The starting design was an antibody Fv, with heavy (HC) and light (LC) variable domains, modeled against a cytoplasmic protein from Ferrimonas.

Target: MSDNISQSAPIESIAAYLKQVHGYDQARAWQEAETVVAEFKKMQRLGYIQGWYFDEQGHLDLIPSDDVLHRLGNK

Starting design: VH: EVQLVQSGAEVKKPGSSVKVSCKASGGSSKVEVISWVRQAPGQGLEWMGGIIFDLEIANYAQKFQGRVTITADESTSTAYMELSSLRSEDTAVYYCARSDIAIIHYFDSWGQGTLVTVSS VL: NFMLTQPHSVSESPGKTVTISCTRSSGSISGPFVYWYQQRPGSAPTTVIYRDDQRPSGVPDRFSGSIDSSSNSASLTISGLKTEDEADYYCQSYAGYWKAPVFGGGTKLTVL

The predicted pose of the binder on its target:
Amino acid sequence: MSDNISQSAPIESIAAYLKQVHGYDQARAWQEAETVVAEFKKMQRLGYIQGWYFDEQGHLDLIPSDDVLHRLGNK
Amino acid sequence: EVQLVQSGAEVKKPGSSVKVSCKASGGSSKVEVISWVRQAPGQGLEWMGGIIFDLEIANYAQKFQGRVTITADESTSTAYMELSSLRSEDTAVYYCARSDIAIIHYFDSWGQGTLVTVSS
Amino acid sequence: NFMLTQPHSVSESPGKTVTISCTRSSGSISGPFVYWYQQRPGSAPTTVIYRDDQRPSGVPDRFSGSIDSSSNSASLTISGLKTEDEADYYCQSYAGYWKAPVFGGGTKLTVL
């Protein structure tokens, strides 16, 4: 079976989440979603996380990188 | 072990803001994450938010979103927590605490605490 | 979100054993790690147990941590109680990497 790389949650989903959780209007929710995605991409580029997703309860979370997960086991 | 030294006690009026500093020094481990945890008199511990130092990326508890701003200056190894629109319920000891990015929820070092009193 | 419920207070005599419970209201206690902090009056918290059952250097081996999946709880056990163990004790856990950690309400331990 071919491997795939899970795609992180799209910015549209993050904007919708911010509207629901914080009560932001559309323009603010989009602006904040852009900031969140930019920050997560920086963490991903630097090797801290693999991506981001919405869990079973609909909450935004991060996926730690394999390197970070190995440090968890050793600390 | 990293040592965390906080700024001194503050007395504030309702409606004002307070900014508490937390300077990290010493130890064999890099300062990676600083969190802010507060404790009202006779009450338990409450996480407010935290910051990844070298990325300057902060995360906040929903309760404090919009009122708290956490910043960091990596060059001085100092984190700051600013709480605005103060009310009497914000009277508390404010702690900073350090964690490893890999175990972000484990606070392995704590500052001495900063008493912030909000009264008229 | 979830809560961690601890007894408000426990007391016991020197030399005896006490167990402080920490019950998780939703989600599994055993997936994420549980941490235990000790706080003496007027002082900052310090760690007595990390990663469910590990002791930091300098913490006596009479402190132990455990997880009970069937009751969805964690426990801090202190044997051979000493008067210096009199403090507030907090458990702490989380629901995900980038989510707010949650502290238990705290337990005041009195050594009589």
């Amino acid at each position: 079976m071919s491997d795939n790389i899970s795609q992180s949650a799209p910015i549209e989903s993050i904007a919708a989440y911010l509207k629901q959780v914080h009560g932001y209007d559309q323009a603010r929710a989009w602006q904040e979603a852009e900031t969140v995605v930019a920050e997560f991409k920086k963490m991903q580029r630097l090797g801290y996380i693999q991506g981001w997703y919405f869990d079973e309860q609909g909450h935004l979370d991060l996926i730690p990188s394999d390197d970070v997960l190995h440090r968890l086991g050793n600390k | 072990e990293v040592q965390l030294v906080q700024s001194g006690a503050e007395v504030k009026k309702p409606g004002s803001s307070v900014k508490v500093s937390c300077k990290a020094s010493g130890g064999s481990s890099k300062v990676e994450v600083i969190s802010w945890v507060r404790q009202a008199p006779g009450q338990g511990l409450e996480w407010m938010g935290g910051i990844i130092f070298d990325l300057e990326i902060a995360n906040y508890a929903q309760k404090f979103q919009g009122r708290v701003t956490i910043t960091a200056d990596e060059s001085t190894s100092t984190a700051y927590m600013e709480l605005s629109s103060l009310r009497s319920e914000d009277t508390a000891v404010y702690y900073c605490a350090r964690s490893d990015i890999a175990i972000i929820h484990y606070f392995d070092s704590w500052g001495q605490g900063t008493l912030v009193t909000v009264s008229s | 979100n979830f809560m961690l419920t601890q007894p408000h207070s426990v007391s016991e005599s020197p030399g005896k054993t006490v167990t402080i419970s920490c019950t998780r209201s939703s989600g599994s206690i055993s997936g994420p790690f549980v941490y235990w902090y000790q706080q003496r009056p007027g002082s900052a918290p310090t760690t007595v147990i990390y990663r469910d059952d590990q002791r930091p250097s300098g913490v006596p081996d009479r402190f132990s941590g455990s997880i009970d999946s069937s009751s969805n709880s964690a426990s801090l056990t202190i044997s051979g109680l000493k008067t210096e163990d009199e403090a507030d004790y907090y458990c702490q856990s989380y629901a995900g990497y980038w989510k707010a950690p949650v502290f238990g309400g705290g337990t005041k331990l009195t050594v009589l």

Numbering is sequential along each chain, and binder residues carry an HC or LC prefix. Every complex described here was modeled, and every outcome was predicted from those models rather than measured.

CDR-H2 lay against a target helix and the adjoining loop, with HC I52, L55 and I57 covering target E39, M43, L46 and Y48. In CDR-L3, LC Y97, W98 and K99 ran along the target strand around D61 and L62. CDR-H3 reached target Y48, R71 and L72, while HC framework residues touched target V21 and H22.

## Step 1: HC E32Y

HC E32, in CDR-H1, formed a salt bridge with target R71. Replacing it with tyrosine reduced predicted binding, and the starting design remained the current lead. The variant could not be placed reliably, so the cause was uncertain. Either the loss of negative charge near the arginine or the bulk of the ring may have been responsible.

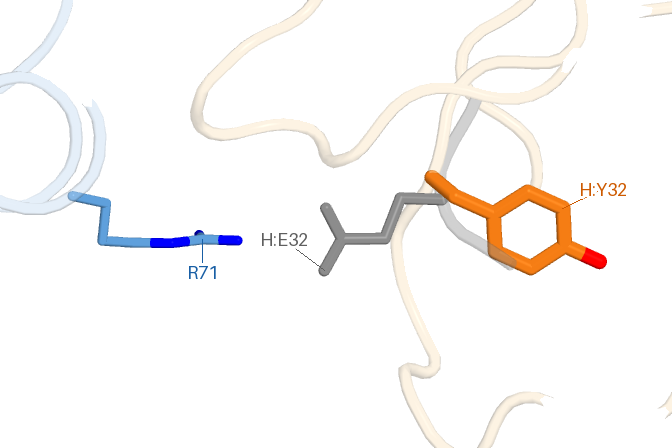
HC E32Y overlaid on the earlier pose near target R71, with the old side chain in gray, the new one in orange and the target in blue. Throughout, dashed lines are the polar contacts of just the one model drawn; the text goes by what most predictions agree on, which may be fewer bonds.

## Step 2: HC A102W

Tryptophan replaced HC A102, a small CDR-H3 residue resting against target R71. The predicted effect was strongly negative. No dependable pose emerged, but a rigid double ring was plausibly too large for the space beside this target helix.

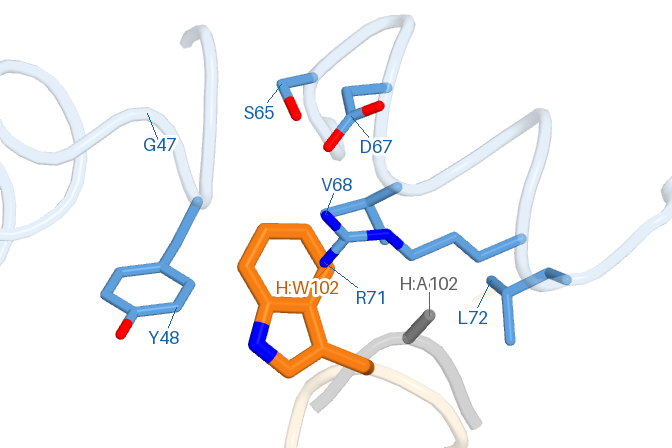
HC A102W among target Y48, D67, V68, R71 and L72.

## Step 3: HC L55W/I57H and LC K99N

In CDR-H2, HC L55 touched target L46 and Y48, and HC I57 touched target E39 and M43. LC K99 formed salt bridges with target D55 and D61. The triple mutant underperformed in silico, and its contacts could not be assigned. Rings may have fitted the helix less well than aliphatic side chains, though the mutations could not be judged separately.

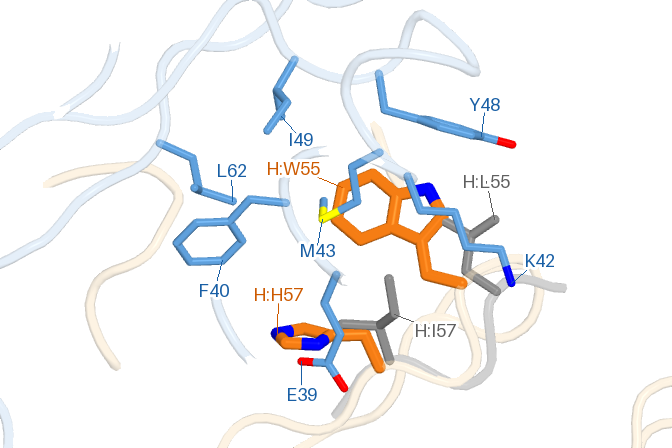
HC L55W/I57H overlaid on the earlier pose, with target E39, K42, M43 and Y48.

## Step 4: LC K99T

This step changed only LC K99, which lay against target H59 as well as pairing with target D55 and D61. Predicted binding was essentially unchanged, and the mutation was not kept. Threonine only grazed target D61, and LC R51 lost its hydrogen bond to the backbone of target L72. The lysine's salt bridges apparently added little, as often happens when water competes for charged groups. That cast more suspicion on the HC mutations in step 3.

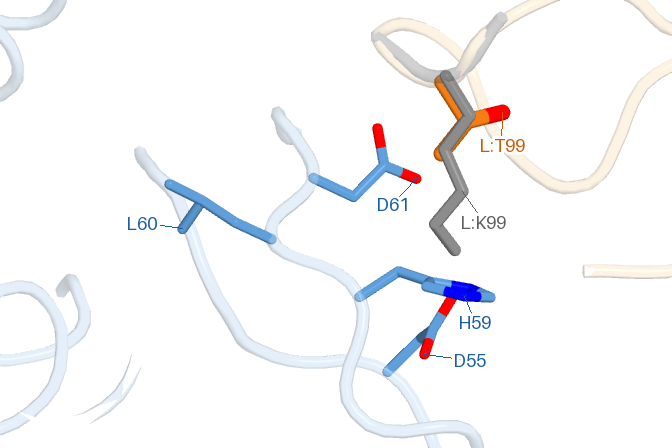
LC K99T beside target D55, H59 and D61.

## Step 5: LC Y97L/W98R/K99R

Along with LC K99, both aromatic residues at the tip of CDR-L3 were replaced. LC Y97 lay on target L62 and P64, LC W98 lay on target F40, M43 and L62, and each made a backbone hydrogen bond to target D61. Predicted binding was greatly reduced. The model gave no trustworthy pose. Charged arginine on the tryptophan's hydrophobic patch was a likely liability, although it was not tested alone.

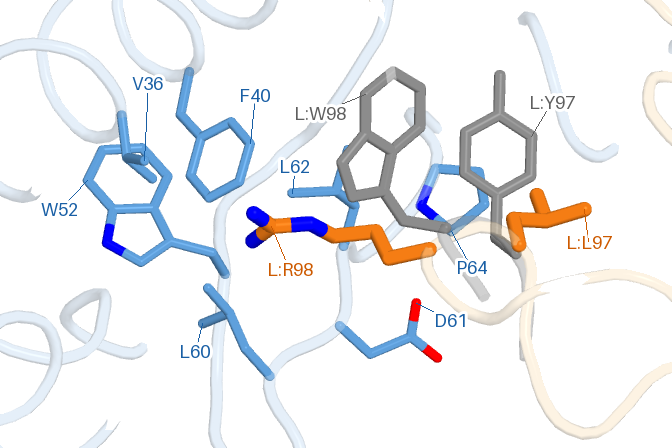
LC Y97L/W98R overlaid on the earlier pose, with target F40, D61, L62 and P64.

## Step 6: HC V31D

HC V31, in CDR-H1, had no consistent contact with the target. With aspartate there, predicted binding improved, and the variant became the current lead. HC D31 formed a hydrogen bond to target Y48, which probably explained the gain, since a carboxylate is a good acceptor for a tyrosine hydroxyl.

The HC E32 salt bridge to target R71 and the LC Y97 backbone bond to target D61 both disappeared. The penalty in step 1 may therefore have involved more than a broken salt bridge.

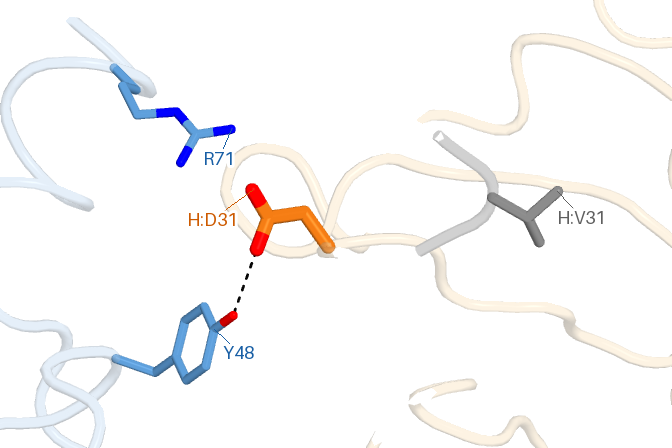
HC V31D near target Y48 and R71, with the old binder overlaid on the new pose.

## Step 7: HC D100Q and LC W98Y

HC D100, in CDR-H3, formed a salt bridge with target R71, while LC W98 covered target F40, M43 and L62. Changing them to glutamine and tyrosine was predicted to be very harmful. The new contacts were unresolved. The smaller, more polar ring may have covered the patch poorly, and the lost charge could also have contributed.

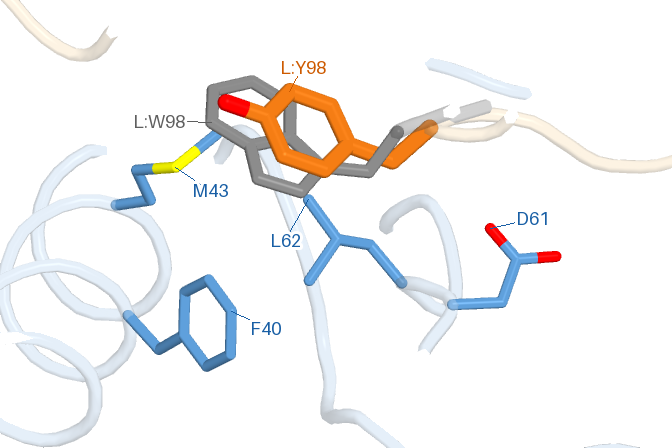
LC W98Y with target F40, M43, D61 and L62.

## Step 8: HC I103M and LC R51Q/W98P

HC I103 rested on target L72, LC R51 in CDR-L2 brushed target R71 through G73, and LC W98 occupied its hydrophobic patch. This combination underperformed badly in silico and yielded no reliable pose. Proline was the most obvious suspect, because it removes the ring and the backbone NH while constraining the loop, but its share could not be separated.

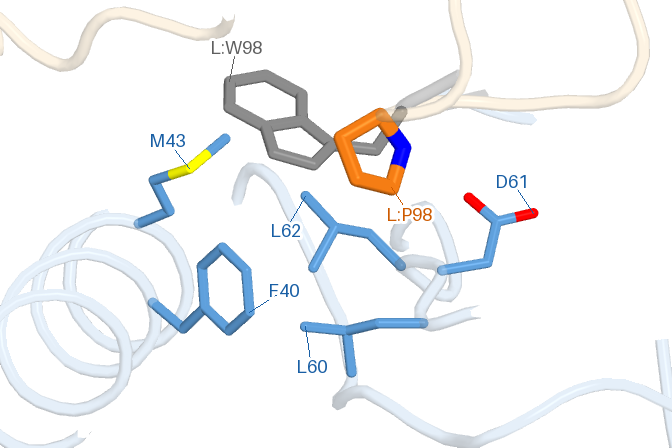
LC W98P overlaid on the earlier pose, with target F40, M43, D61 and L62.

## Step 9: HC I57K and LC Y97R

Positive side chains replaced HC I57, which lay on target E39 and M43, and LC Y97, which lay on target L62 and P64. The result was a large reduction in predicted binding. With no settled pose to inspect, the simplest inference was that charged groups substituted poorly for nonpolar packing at one or both sites.

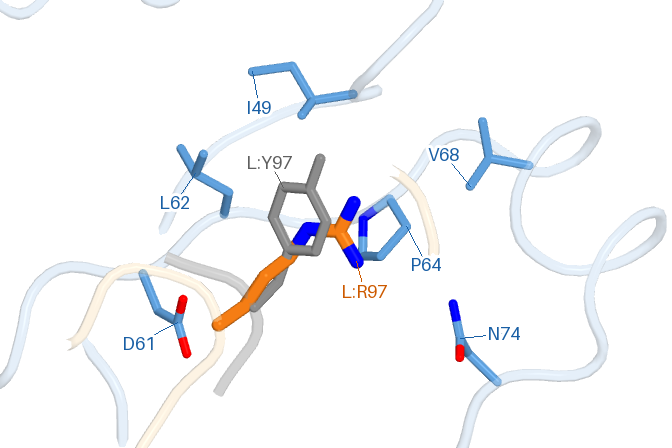
LC Y97R with target I49, L62, P64 and V68.

## Step 10: LC Y97H

Here LC Y97 alone was changed, putting histidine where tyrosine had met target L62 and P64. The mutation had a strongly negative predicted effect. Its geometry remained uncertain, but a smaller, more polar ring probably matched these hydrophobic residues poorly. Being aromatic did not seem to be enough.

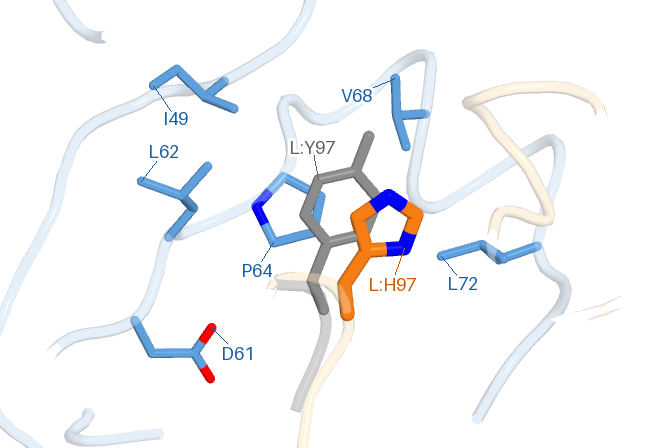
LC Y97H overlaid on the earlier pose, with target L62, P64 and V68.

## Step 11: HC D100R and LC Y97R

Arginine replaced both HC D100, the partner of target R71, and LC Y97, over target L62 and P64. Predicted binding was sharply reduced, and the complex could not be modeled with confidence. Repulsion from target R71 and loss of the ring's packing were both plausible causes.

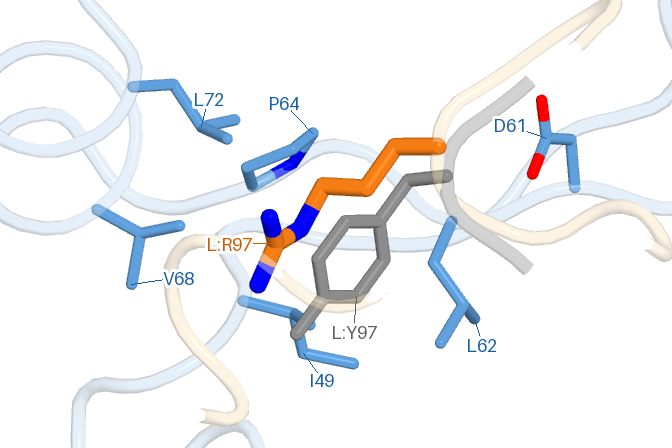
LC Y97R overlaid on the earlier pose, with target L62, P64, V68 and L72.

## Step 12: HC I57K

The lysine from step 9 was now tried alone at HC I57, next to target E39 and M43. It was predicted to be very harmful by itself. No credible pose showed it pairing with the nearby glutamate. The isoleucine's value probably lay in nonpolar contact with the methionine and the glutamate's carbon chain, so a neighboring acid did not make this a good site for a base.

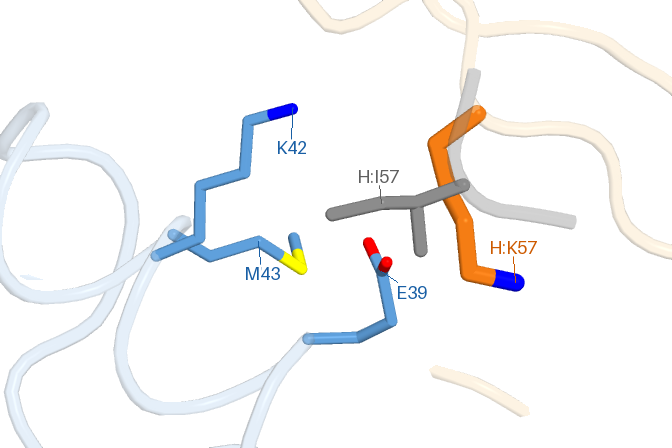
HC I57K beside target E39, K42 and M43.

## Step 13: HC D31N and LC D52G/G96S

In the current lead, HC D31 hydrogen-bonded to target Y48, LC D52 formed a salt bridge with target K75, and LC G96 skimmed target D61. The variant underperformed by a wide margin in silico. Its placement was unclear. Removing the acids may have weakened their polar contacts, and moving glycines in and out may have altered the LC loops.

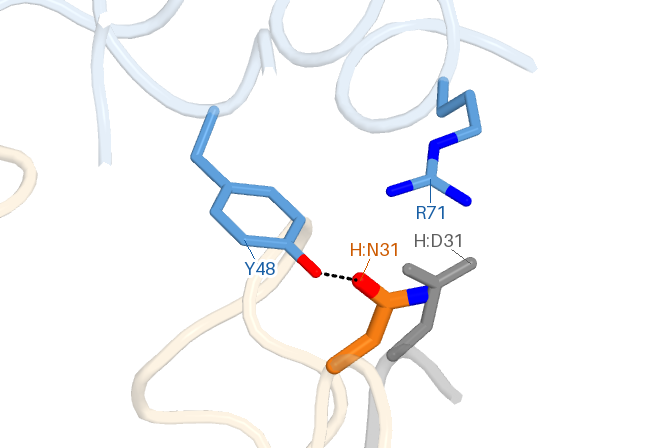
HC D31N with target Y48 and R71.

## Step 14: HC I57L and LC F33L

Leucine replaced HC I57, on target E39 and M43, and LC F33, a CDR-L1 residue lying against target L72 and K75. The predicted effect was large and negative, although both positions stayed hydrophobic. No firm pose was available to explain it. Shape may have mattered, through the isoleucine's branching, the phenylalanine's flat face or both.

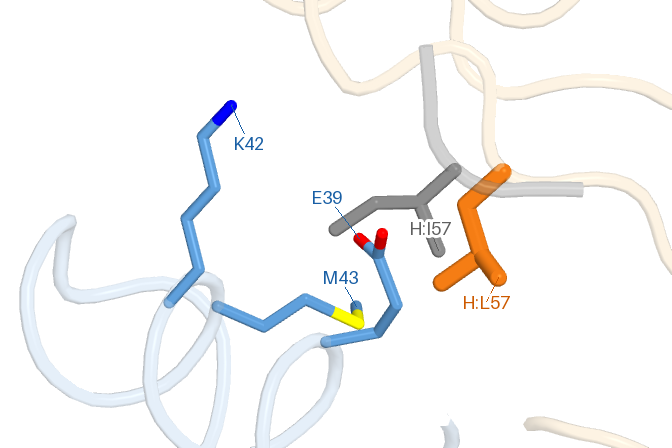
HC I57L beside target E39, K42 and M43.

## Step 15: HC I103D and LC G31S/P32R

These mutations faced the target's C-terminal end. HC I103 sat on target L72, while in CDR-L1, LC G31 lightly touched target K75 and LC P32 made a backbone hydrogen bond to it. The variant outperformed the current lead in silico, and all three mutations were carried forward.

LC R32 hydrogen-bonded to the backbone of target K75, LC S31 stayed in marginal contact, and HC D103 only brushed target L72. The LC Y97 backbone bond to target D61 returned, whereas HC Q62 lost contact with target V21 and HC D100 lost its salt bridge to target R71. A better hold on the target's tail may have helped, as may an extra acid near its basic residues, but the contacts did not clearly explain the gain.

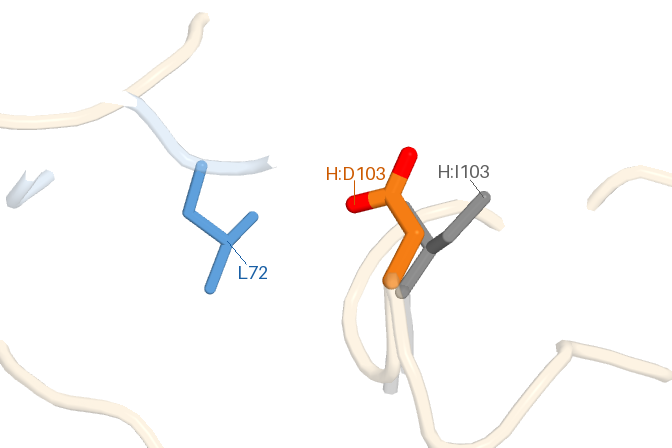
HC I103D next to target L72.

## Step 16: HC A102L and LC Y97F

HC A102 by now made only glancing contact with target V68, R71 and L72, and LC Y97 still lay on target L62 and P64. Together, leucine and phenylalanine were predicted to be helpful, and both were kept.

HC L102 settled against target D67 and V68. LC F97 retained the tyrosine's contacts and also reached target V68. Elsewhere, LC Y94 gained a hydrogen bond to the backbone of target K75, and LC R51 came close to the like-charged target R71. Fuller nonpolar packing around target V68 was the likely benefit, though neither mutation was isolated. Leucine may have filled space that tryptophan overcrowded, while phenylalanine preserved a hydrophobic ring that histidine lacked.

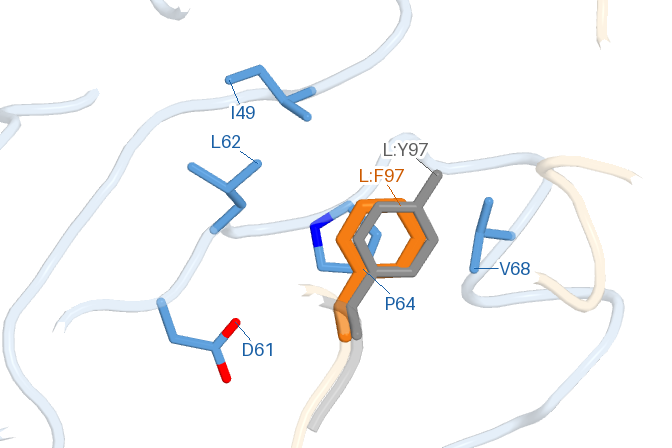
LC Y97F with target I49, D61, L62, P64 and V68.

## The final design and what the predictions favored

The step 16 variant was the best overall, carrying HC V31D/A102L/I103D and LC G31S/P32R/Y97F. It far outperformed the starting design in silico, and its interface was modeled with moderate confidence.

Final design: VH: EVQLVQSGAEVKKPGSSVKVSCKASGGSSKDEVISWVRQAPGQGLEWMGGIIFDLEIANYAQKFQGRVTITADESTSTAYMELSSLRSEDTAVYYCARSDILDIHYFDSWGQGTLVTVSS VL: NFMLTQPHSVSESPGKTVTISCTRSSGSISSRFVYWYQQRPGSAPTTVIYRDDQRPSGVPDRFSGSIDSSSNSASLTISGLKTEDEADYYCQSYAGFWKAPVFGGGTKLTVL

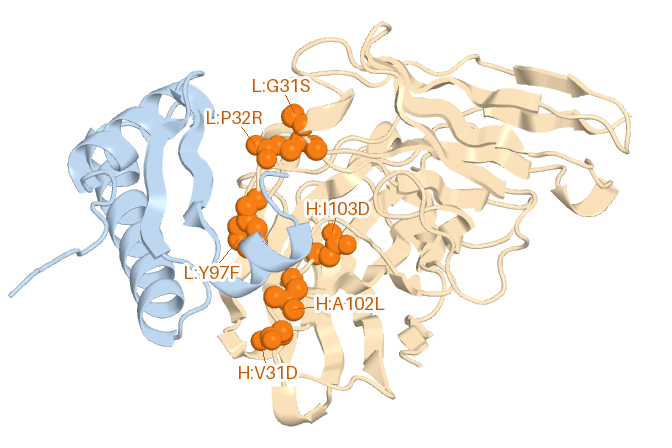
The final complex, with the target in pale blue, the binder in pale orange and side chains that differ from the start as orange spheres.

The predictions favored closely fitted hydrophobic side chains at the center of the interface. These were tryptophan at LC 98 over target F40, M43 and L62, a six-membered aromatic ring at LC 97 over target L62, P64 and V68, and isoleucine at HC 57 against the target helix bearing M43. A medium aliphatic residue at HC 102 suited target V68. The case for LC W98 rested on its contacts and on combined mutations, all of which fared much worse.

Around that center, the models favored an acceptor such as aspartate at HC 31 for target Y48. Target K75 was held by hydrogen bonds from LC S30, R32 and Y94, the ring of LC F33 and the charge of LC D52. Salt bridges were a less dependable guide: those of LC K99 could be removed with little predicted effect, and those of HC E32 and D100 vanished in improved designs, although variants replacing either acid did worse.

The predictions argued against positive charge at HC 57, a small polar ring at LC 97, and bulky aromatics at HC 32 or HC 102. They also suggested caution with any replacement of LC W98, and even with conservative swaps among the packed hydrophobic residues.